Side-chain replacements in a minibinder against a bacterial HTH arsR-type domain-containing protein

The target was a bacterial HTH arsR-type domain-containing protein, modelled with the sequence: MNKGNAILTPDAKELDALSELHKALGDYTRIRILWLLMKREWCVSELAGEMKMTESAISHQLRILRSARLVIGHKAGKNVFYSLTDEHVRWILEKTYDHISEQ

The starting binder had the sequence: QTLSEFRMGALQYWAANIKRILEKGEGDKDWYRERFTGMVKYFFSEERNEDLREQAREVYRAFLKVVN

This is the structural model for those sequences.
Amino acid sequence: MNKGNAILTPDAKELDALSELHKALGDYTRIRILWLLMKREWCVSELAGEMKMTESAISHQLRILRSARLVIGHKAGKNVFYSLTDEHVRWILEKTYDHISEQ
Amino acid sequence: QTLSEFRMGALQYWAANIKRILEKGEGDKDWYRERFTGMVKYFFSEERNEDLREQAREVYRAFLKVVN
């Protein structure tokens, strides 16, 4: 994608995937969850407590984020802990933050 | 306060949390090694402050003793 428009342009399938990713990011609650995950991994009960939401509501949000490949689950002991999928997600969050902060 | 400070704090917190989980006999050393190494590489790609970079190296060295 970064080779210039004559070399690389997203195809229809890639445009669909990019659109779905940005739709998942375009929610106040989901952004709050993602920023909590920037600092550490969290299980559902911890996120529910921190966000003052039900576990069911948090699980719903995590399902949307996971479907967009923004978070992954990892079992440790009795719990499933969620973290950001990888450093690309971190980059997106930080760069968009930088962008709004410059204004 | 700053994104640099936030980023450094996240590394320190993650390293401490992973150590605590692994000392309880929980979690997967290979999984956490891969995940944390990725975070550290990202840190070095973005962070230019040499004092913070040295702190990150120290955190990573200590982390490796836990997972290796």
């Amino acid at each position: 994608m970064n080779k210039g428009n004559a070399i690389l342009t997203p195809d229809a399938k890639e445009l669909d995937a990019l659109s779905e990713l940005h739709k998942a990011l375009g929610d106040y609650t989901r952004i709050r969850i993602l920023w909590l995950l920037m600092k550490r991994e969290w299980c559902v009960s911890e996120l529910a407590g921190e966000m003052k939401m039900t576990e069911s509501a948090i699980s719903h949000q995590l399902r949307i984020l996971r479907s967009a490949r923004l978070v992954i689950g990892h079992k440790a002991g009795k719990n499933v802990f969620y973290s950001l999928t990888d450093e690309h997600v971190r980059w997106i969050l930080e760069k968009t933050y930088d962008h709004i902060s410059e204004q | 306060q700053t994104l640099s400070e936030f980023r450094m704090g996240a590394l320190q917190y993650w390293a401490a949390n992973i150590k605590r989980i692994l000392e309880k006999g929980e979690g997967d050393k290979d999984w956490y090694r891969e995940r944390f190494t990725g975070m550290v590489k990202y840190f070095f790609s973005e962070e230019r402050n040499e004092d913070l970079r040295e702190q990150a190296r120290e955190v990573y060295r200590a982390f490796l003793k836990v997972v290796n």

All structures and binding outcomes described here were predicted by a model rather than measured.

The first variant, N17H, scored above the starting design. Asn17, in the binder's first helix, had only grazed the target's Glu41, whereas histidine lay against it and formed a hydrogen bond. The longer reach of the polar ring probably helped, and a new hydrogen bond also joined binder Arg35 to target Ser83. This variant became the current lead.

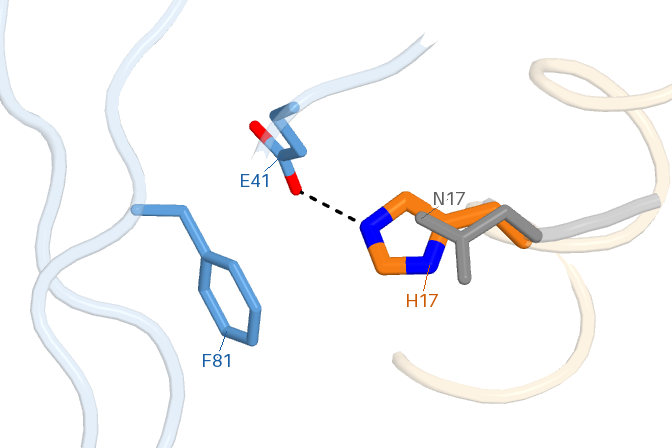
N17H beside target Glu41 and Phe81, with the old side chain in gray, the new one in orange and target residues in blue. The close-ups each come from a single predicted structure, whose polar contacts are dashed; the text goes by what most predictions agree on, which may be fewer bonds.

With A10W, the binder was less likely to bind, by the model, and alanine was kept. Both residues touched the target's Lys39 from the first helix. Tryptophan also reached target Arg90, but binder Trp14 lost its hydrogen bond to the Lys39 backbone, suggesting that the bulky ring disturbed its neighbours.

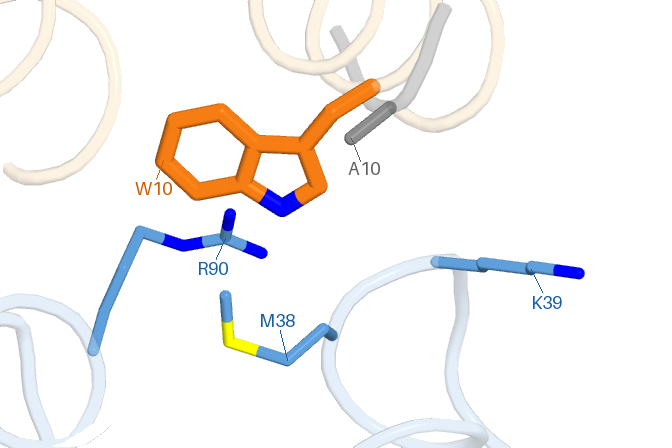
A10W with target Met38, Lys39 and Arg90.

The replacement R35Q scored below the current lead and was set aside. From the second helix, Arg35 had donated hydrogen bonds to the target's Ser83 and the backbone of Leu84 and Thr85. Glutamine merely brushed target Ile72 and Thr85, apparently too short to sustain that network.

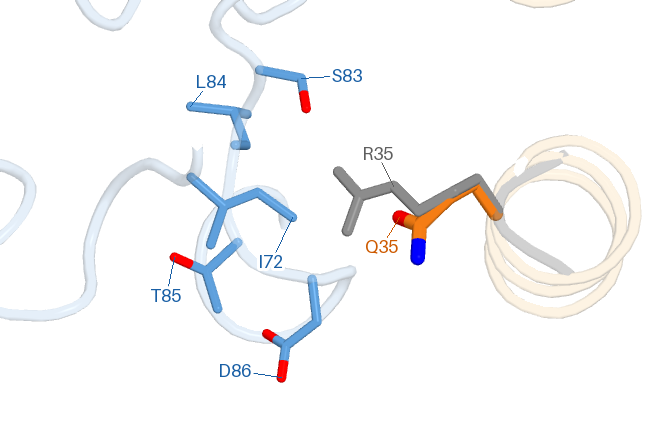
R35Q with target Ile72, Ser83, Leu84 and Thr85.

R7K scored about level with the current lead, which retained arginine. At this first-helix position, either residue rested against the target's Glu94 and formed a salt bridge with it. A positive charge on a long, flexible side chain seemed sufficient.

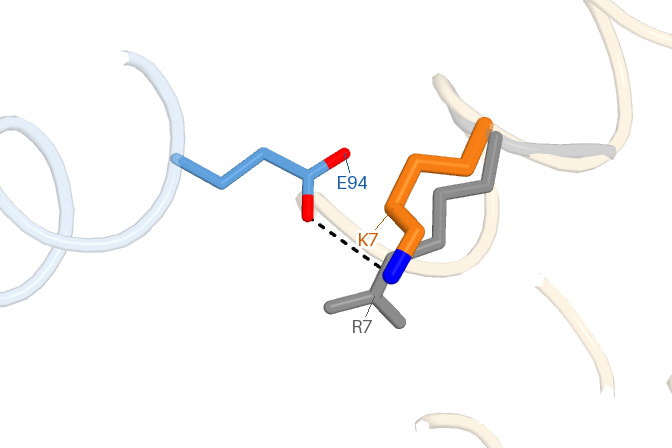
R7K beside target Glu94.

R7G left the binder far less likely to bind, by the model, and was discarded. No reliable bound arrangement was predicted, so new contacts could not be described. Glycine has no side chain to pair with target Glu94 and tends to destabilize helices, and either effect could have contributed.

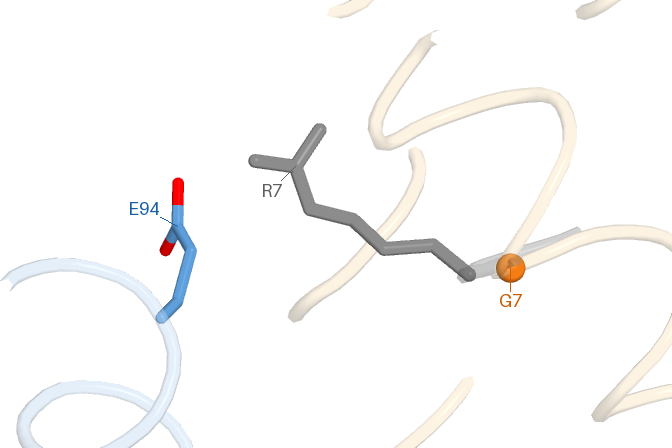
The site of R7G and target Glu94.

The E26Y variant scored below the current lead and was dropped. Glu26, in the binder's loop, had touched the target's Gly77, with a hydrogen bond between their backbones. Tyrosine contacted target Ala76 and Gly77 without that bond. Since R7K had lost the same bond at no evident cost, ring bulk or the missing negative charge may have mattered more.

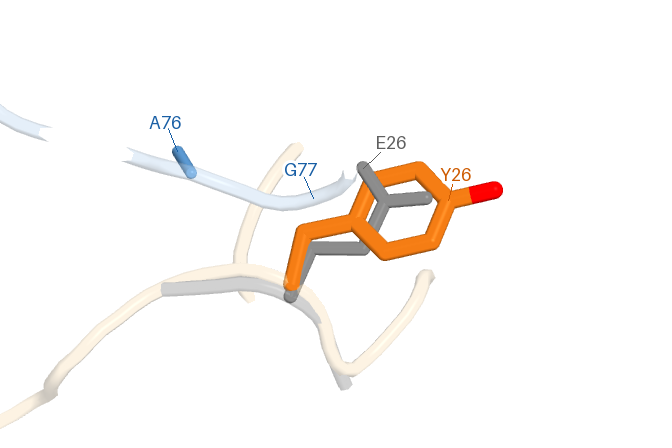
E26Y near target Ala76 and Gly77.

By the model, Y42N was less likely to bind, so tyrosine stayed. Tyr42, in the second helix, had lain across the target's helical residues Glu87, Arg90, Trp91 and Glu94, hydrogen bonding to the last. Asparagine engaged only Glu87, and its hydrogen bond there apparently could not make up for the broad surface of a ring.

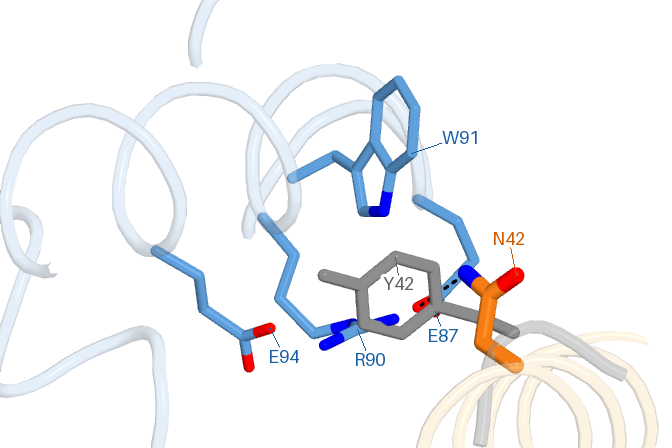
Y42N with target Glu87, Arg90, Trp91 and Glu94.

Y13E scored above the current lead and took its place. In the preceding lead, Tyr13 of the first helix had made only marginal contact with the target's Lys39. Glutamate settled against both Lys39 and Arg40 and formed a salt bridge with the latter. A negative charge plausibly suited this basic patch better than a loosely engaged ring.

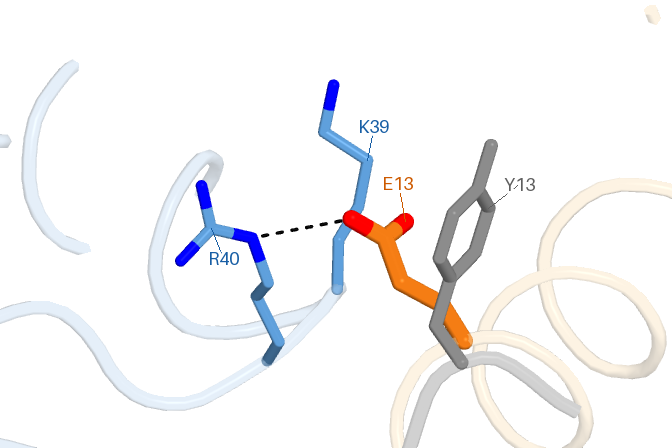
Y13E beside target Lys39 and Arg40.

The H17Y replacement scored below the new lead, and histidine was retained. Tyrosine preserved the hydrogen bond to target Glu41 and reached Arg40, but neither it nor binder Ile21 touched the target's Phe81 any longer. The larger ring may have given up useful hydrophobic contact.

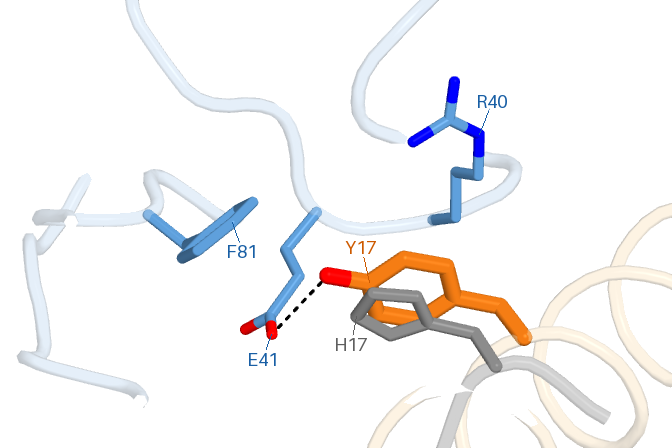
H17Y with target Arg40, Glu41 and Phe81.

W31F made no appreciable difference to the predicted likelihood of binding and was not adopted. Trp31, in the second helix, had leaned on the target's His74, and phenylalanine kept that contact while also meeting Ile72. The smaller aromatic ring appeared to cover this strand surface adequately.

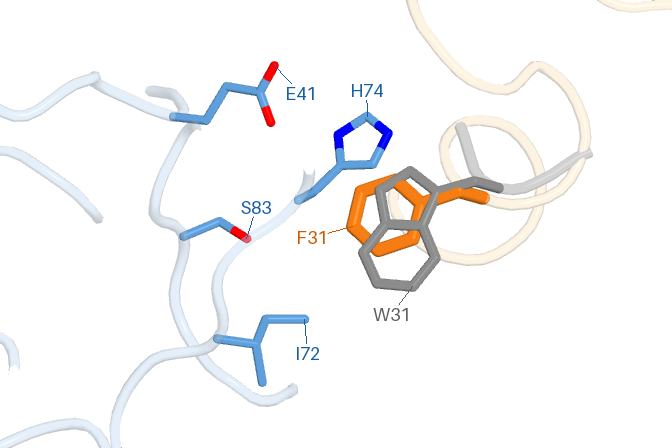
W31F with target Glu41, Ile72, His74 and Ser83.

M39R scored on a par with the current lead, leaving methionine in place. Met39 touched the target's Arg90 from the second helix. Arginine added contact with target Glu87 but brought its positive charge close to Arg90, so the gain and the repulsion may have cancelled.

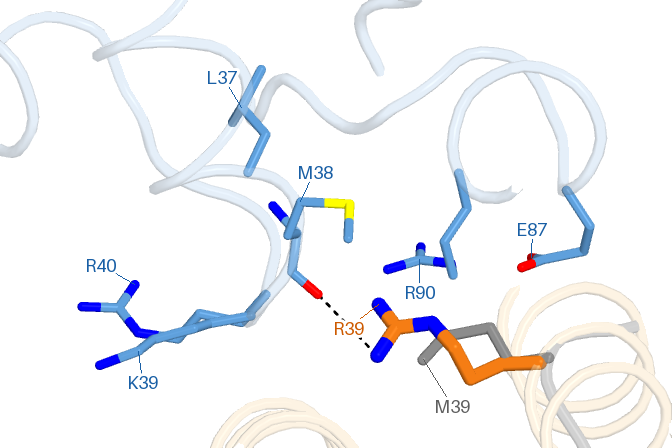
M39R among target residues including Met38, Glu87 and Arg90.

The E26D variant was about as likely to bind, by the model, and was not carried forward. The shorter acid kept the loop against target Gly77 and restored the backbone hydrogen bond, which the current lead by then lacked. That bond again seemed to count for little.

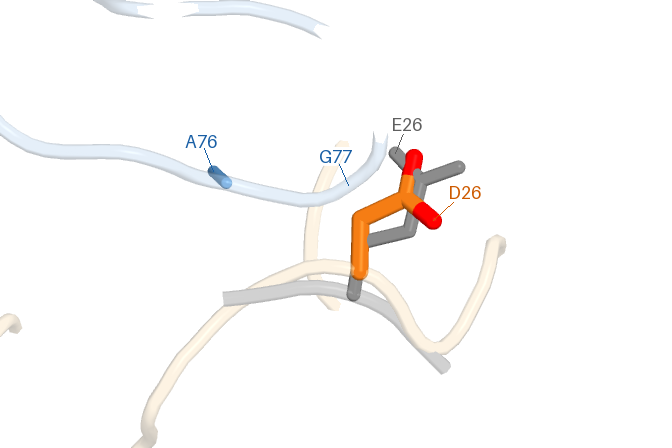
E26D near target Ala76 and Gly77.

With F6L, the binder scored much as before, and phenylalanine remained. From the first helix, leucine met the same target residues, Trp35, Met38 and Lys39. This helical patch appeared to accept a sizeable hydrophobic side chain whether or not it was aromatic.

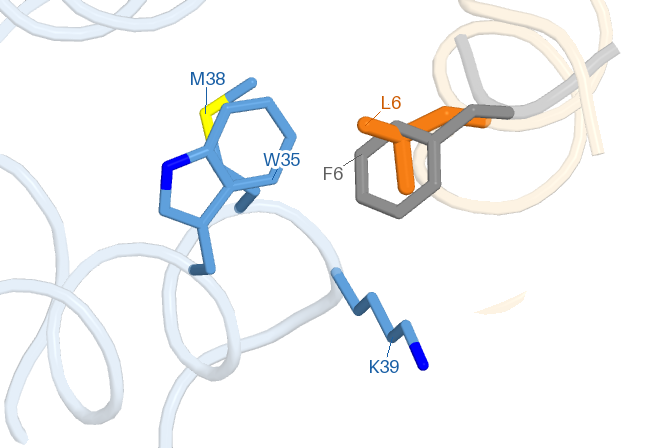
F6L with target Trp35, Met38 and Lys39.

I21M was more likely to bind, by the model, and became the current lead. Both side chains lay against the target's Phe81 from late in the first helix. Elsewhere, binder His17 gained contact with target Arg40, although binder Arg20 also drew near that like charge. Flexible, unbranched methionine may have fitted the ring better, but the contacts did not settle the cause.

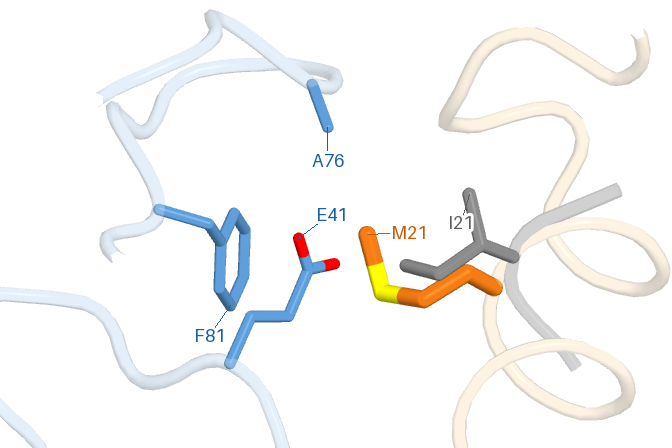
I21M with target Glu41, Ala76 and Phe81.

R7Y scored far below the current lead and was rejected. Tyrosine touched target Arg90 instead of forming the salt bridge with Glu94. Binder Tyr42 also ceased to rest on Glu94, and binder Met39 parted from Arg90. Taken with the lysine and glycine variants, this suggested that a positive charge at position 7 anchored the surrounding interface.

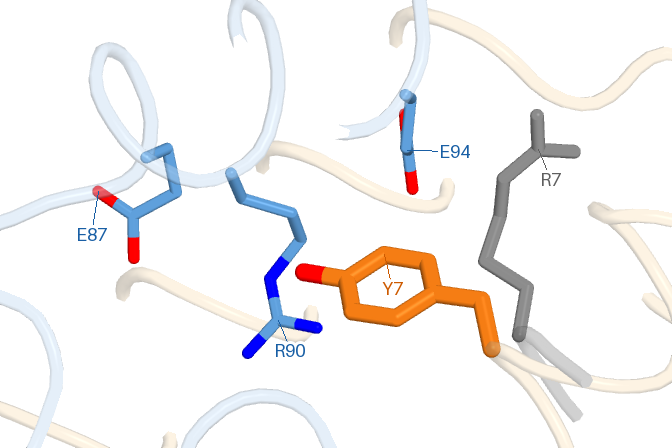
R7Y with target Glu87, Arg90 and Glu94.

The W14D variant scored above the current lead and succeeded it. Trp14, in the first helix, had contacted the target's Arg40 and Glu41, whereas aspartate touched only Arg40 and formed no salt bridge. The contacts alone did not explain the gain, though a general attraction to the basic patch was possible.

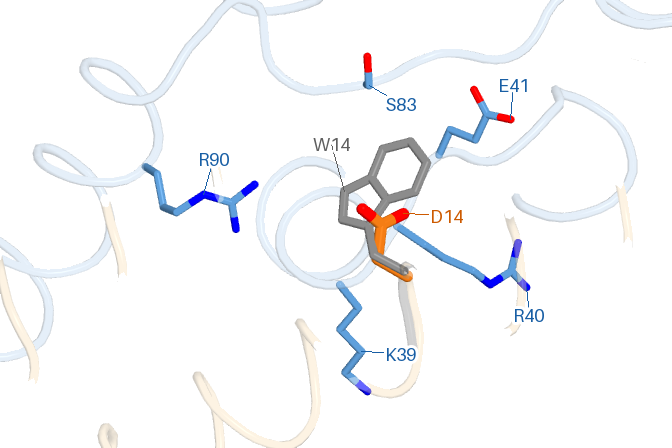
W14D among target residues including Lys39, Arg40 and Glu41.

Y42H scored roughly the same as the current lead, which kept tyrosine. Histidine preserved the contacts with target Glu87, Arg90, Trp91 and Glu94, including the hydrogen bond to Glu94. Set against the asparagine result, this pointed to a flat ring with a polar group as the useful feature.

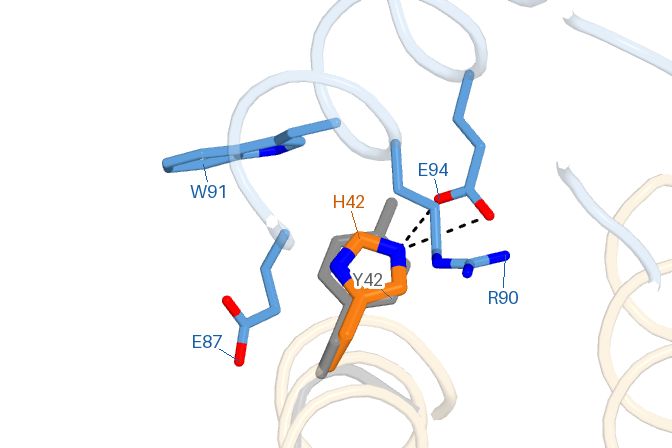
Y42H with target Glu87, Arg90, Trp91 and Glu94.

The best design overall combined N17H, Y13E, I21M and W14D, and scored far above the starting binder. Its sequence was: QTLSEFRMGALQEDAAHIKRMLEKGEGDKDWYRERFTGMVKYFFSEERNEDLREQAREVYRAFLKVVN

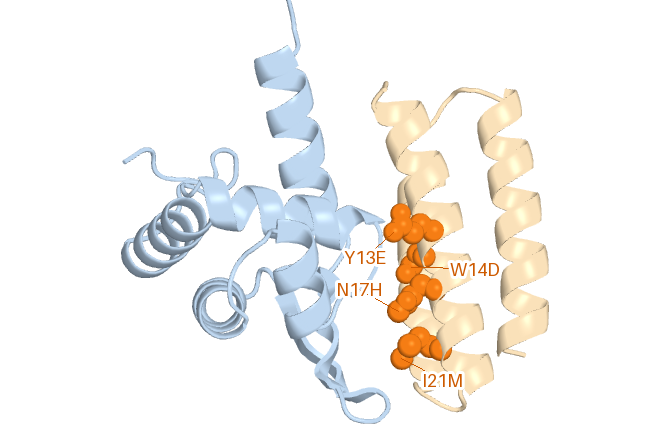
The whole final complex, with the target in pale blue, the binder in pale orange and side chains that differ from the start as orange spheres.

Overall, the predictions favored an interface carried by binder positions 7, 35 and 42. Position 7 called for arginine or lysine opposite the target's Glu94, position 35 for arginine reaching target Ser83, Leu84 and Thr85, and position 42 for tyrosine or histidine across the target helix from Glu87 to Glu94. They further favored acidic residues at binder positions 13 and 14 near target Arg40, histidine at 17 against target Glu41, and methionine at 21 against target Phe81. Binder positions 6 and 31 tolerated somewhat smaller hydrophobic side chains, and position 39 accepted arginine. The change most to be avoided, by the model, was loss of the positive charge at position 7, followed by shorter amide side chains at 35 or 42, tryptophan at 10, and tyrosine at 17 or 26.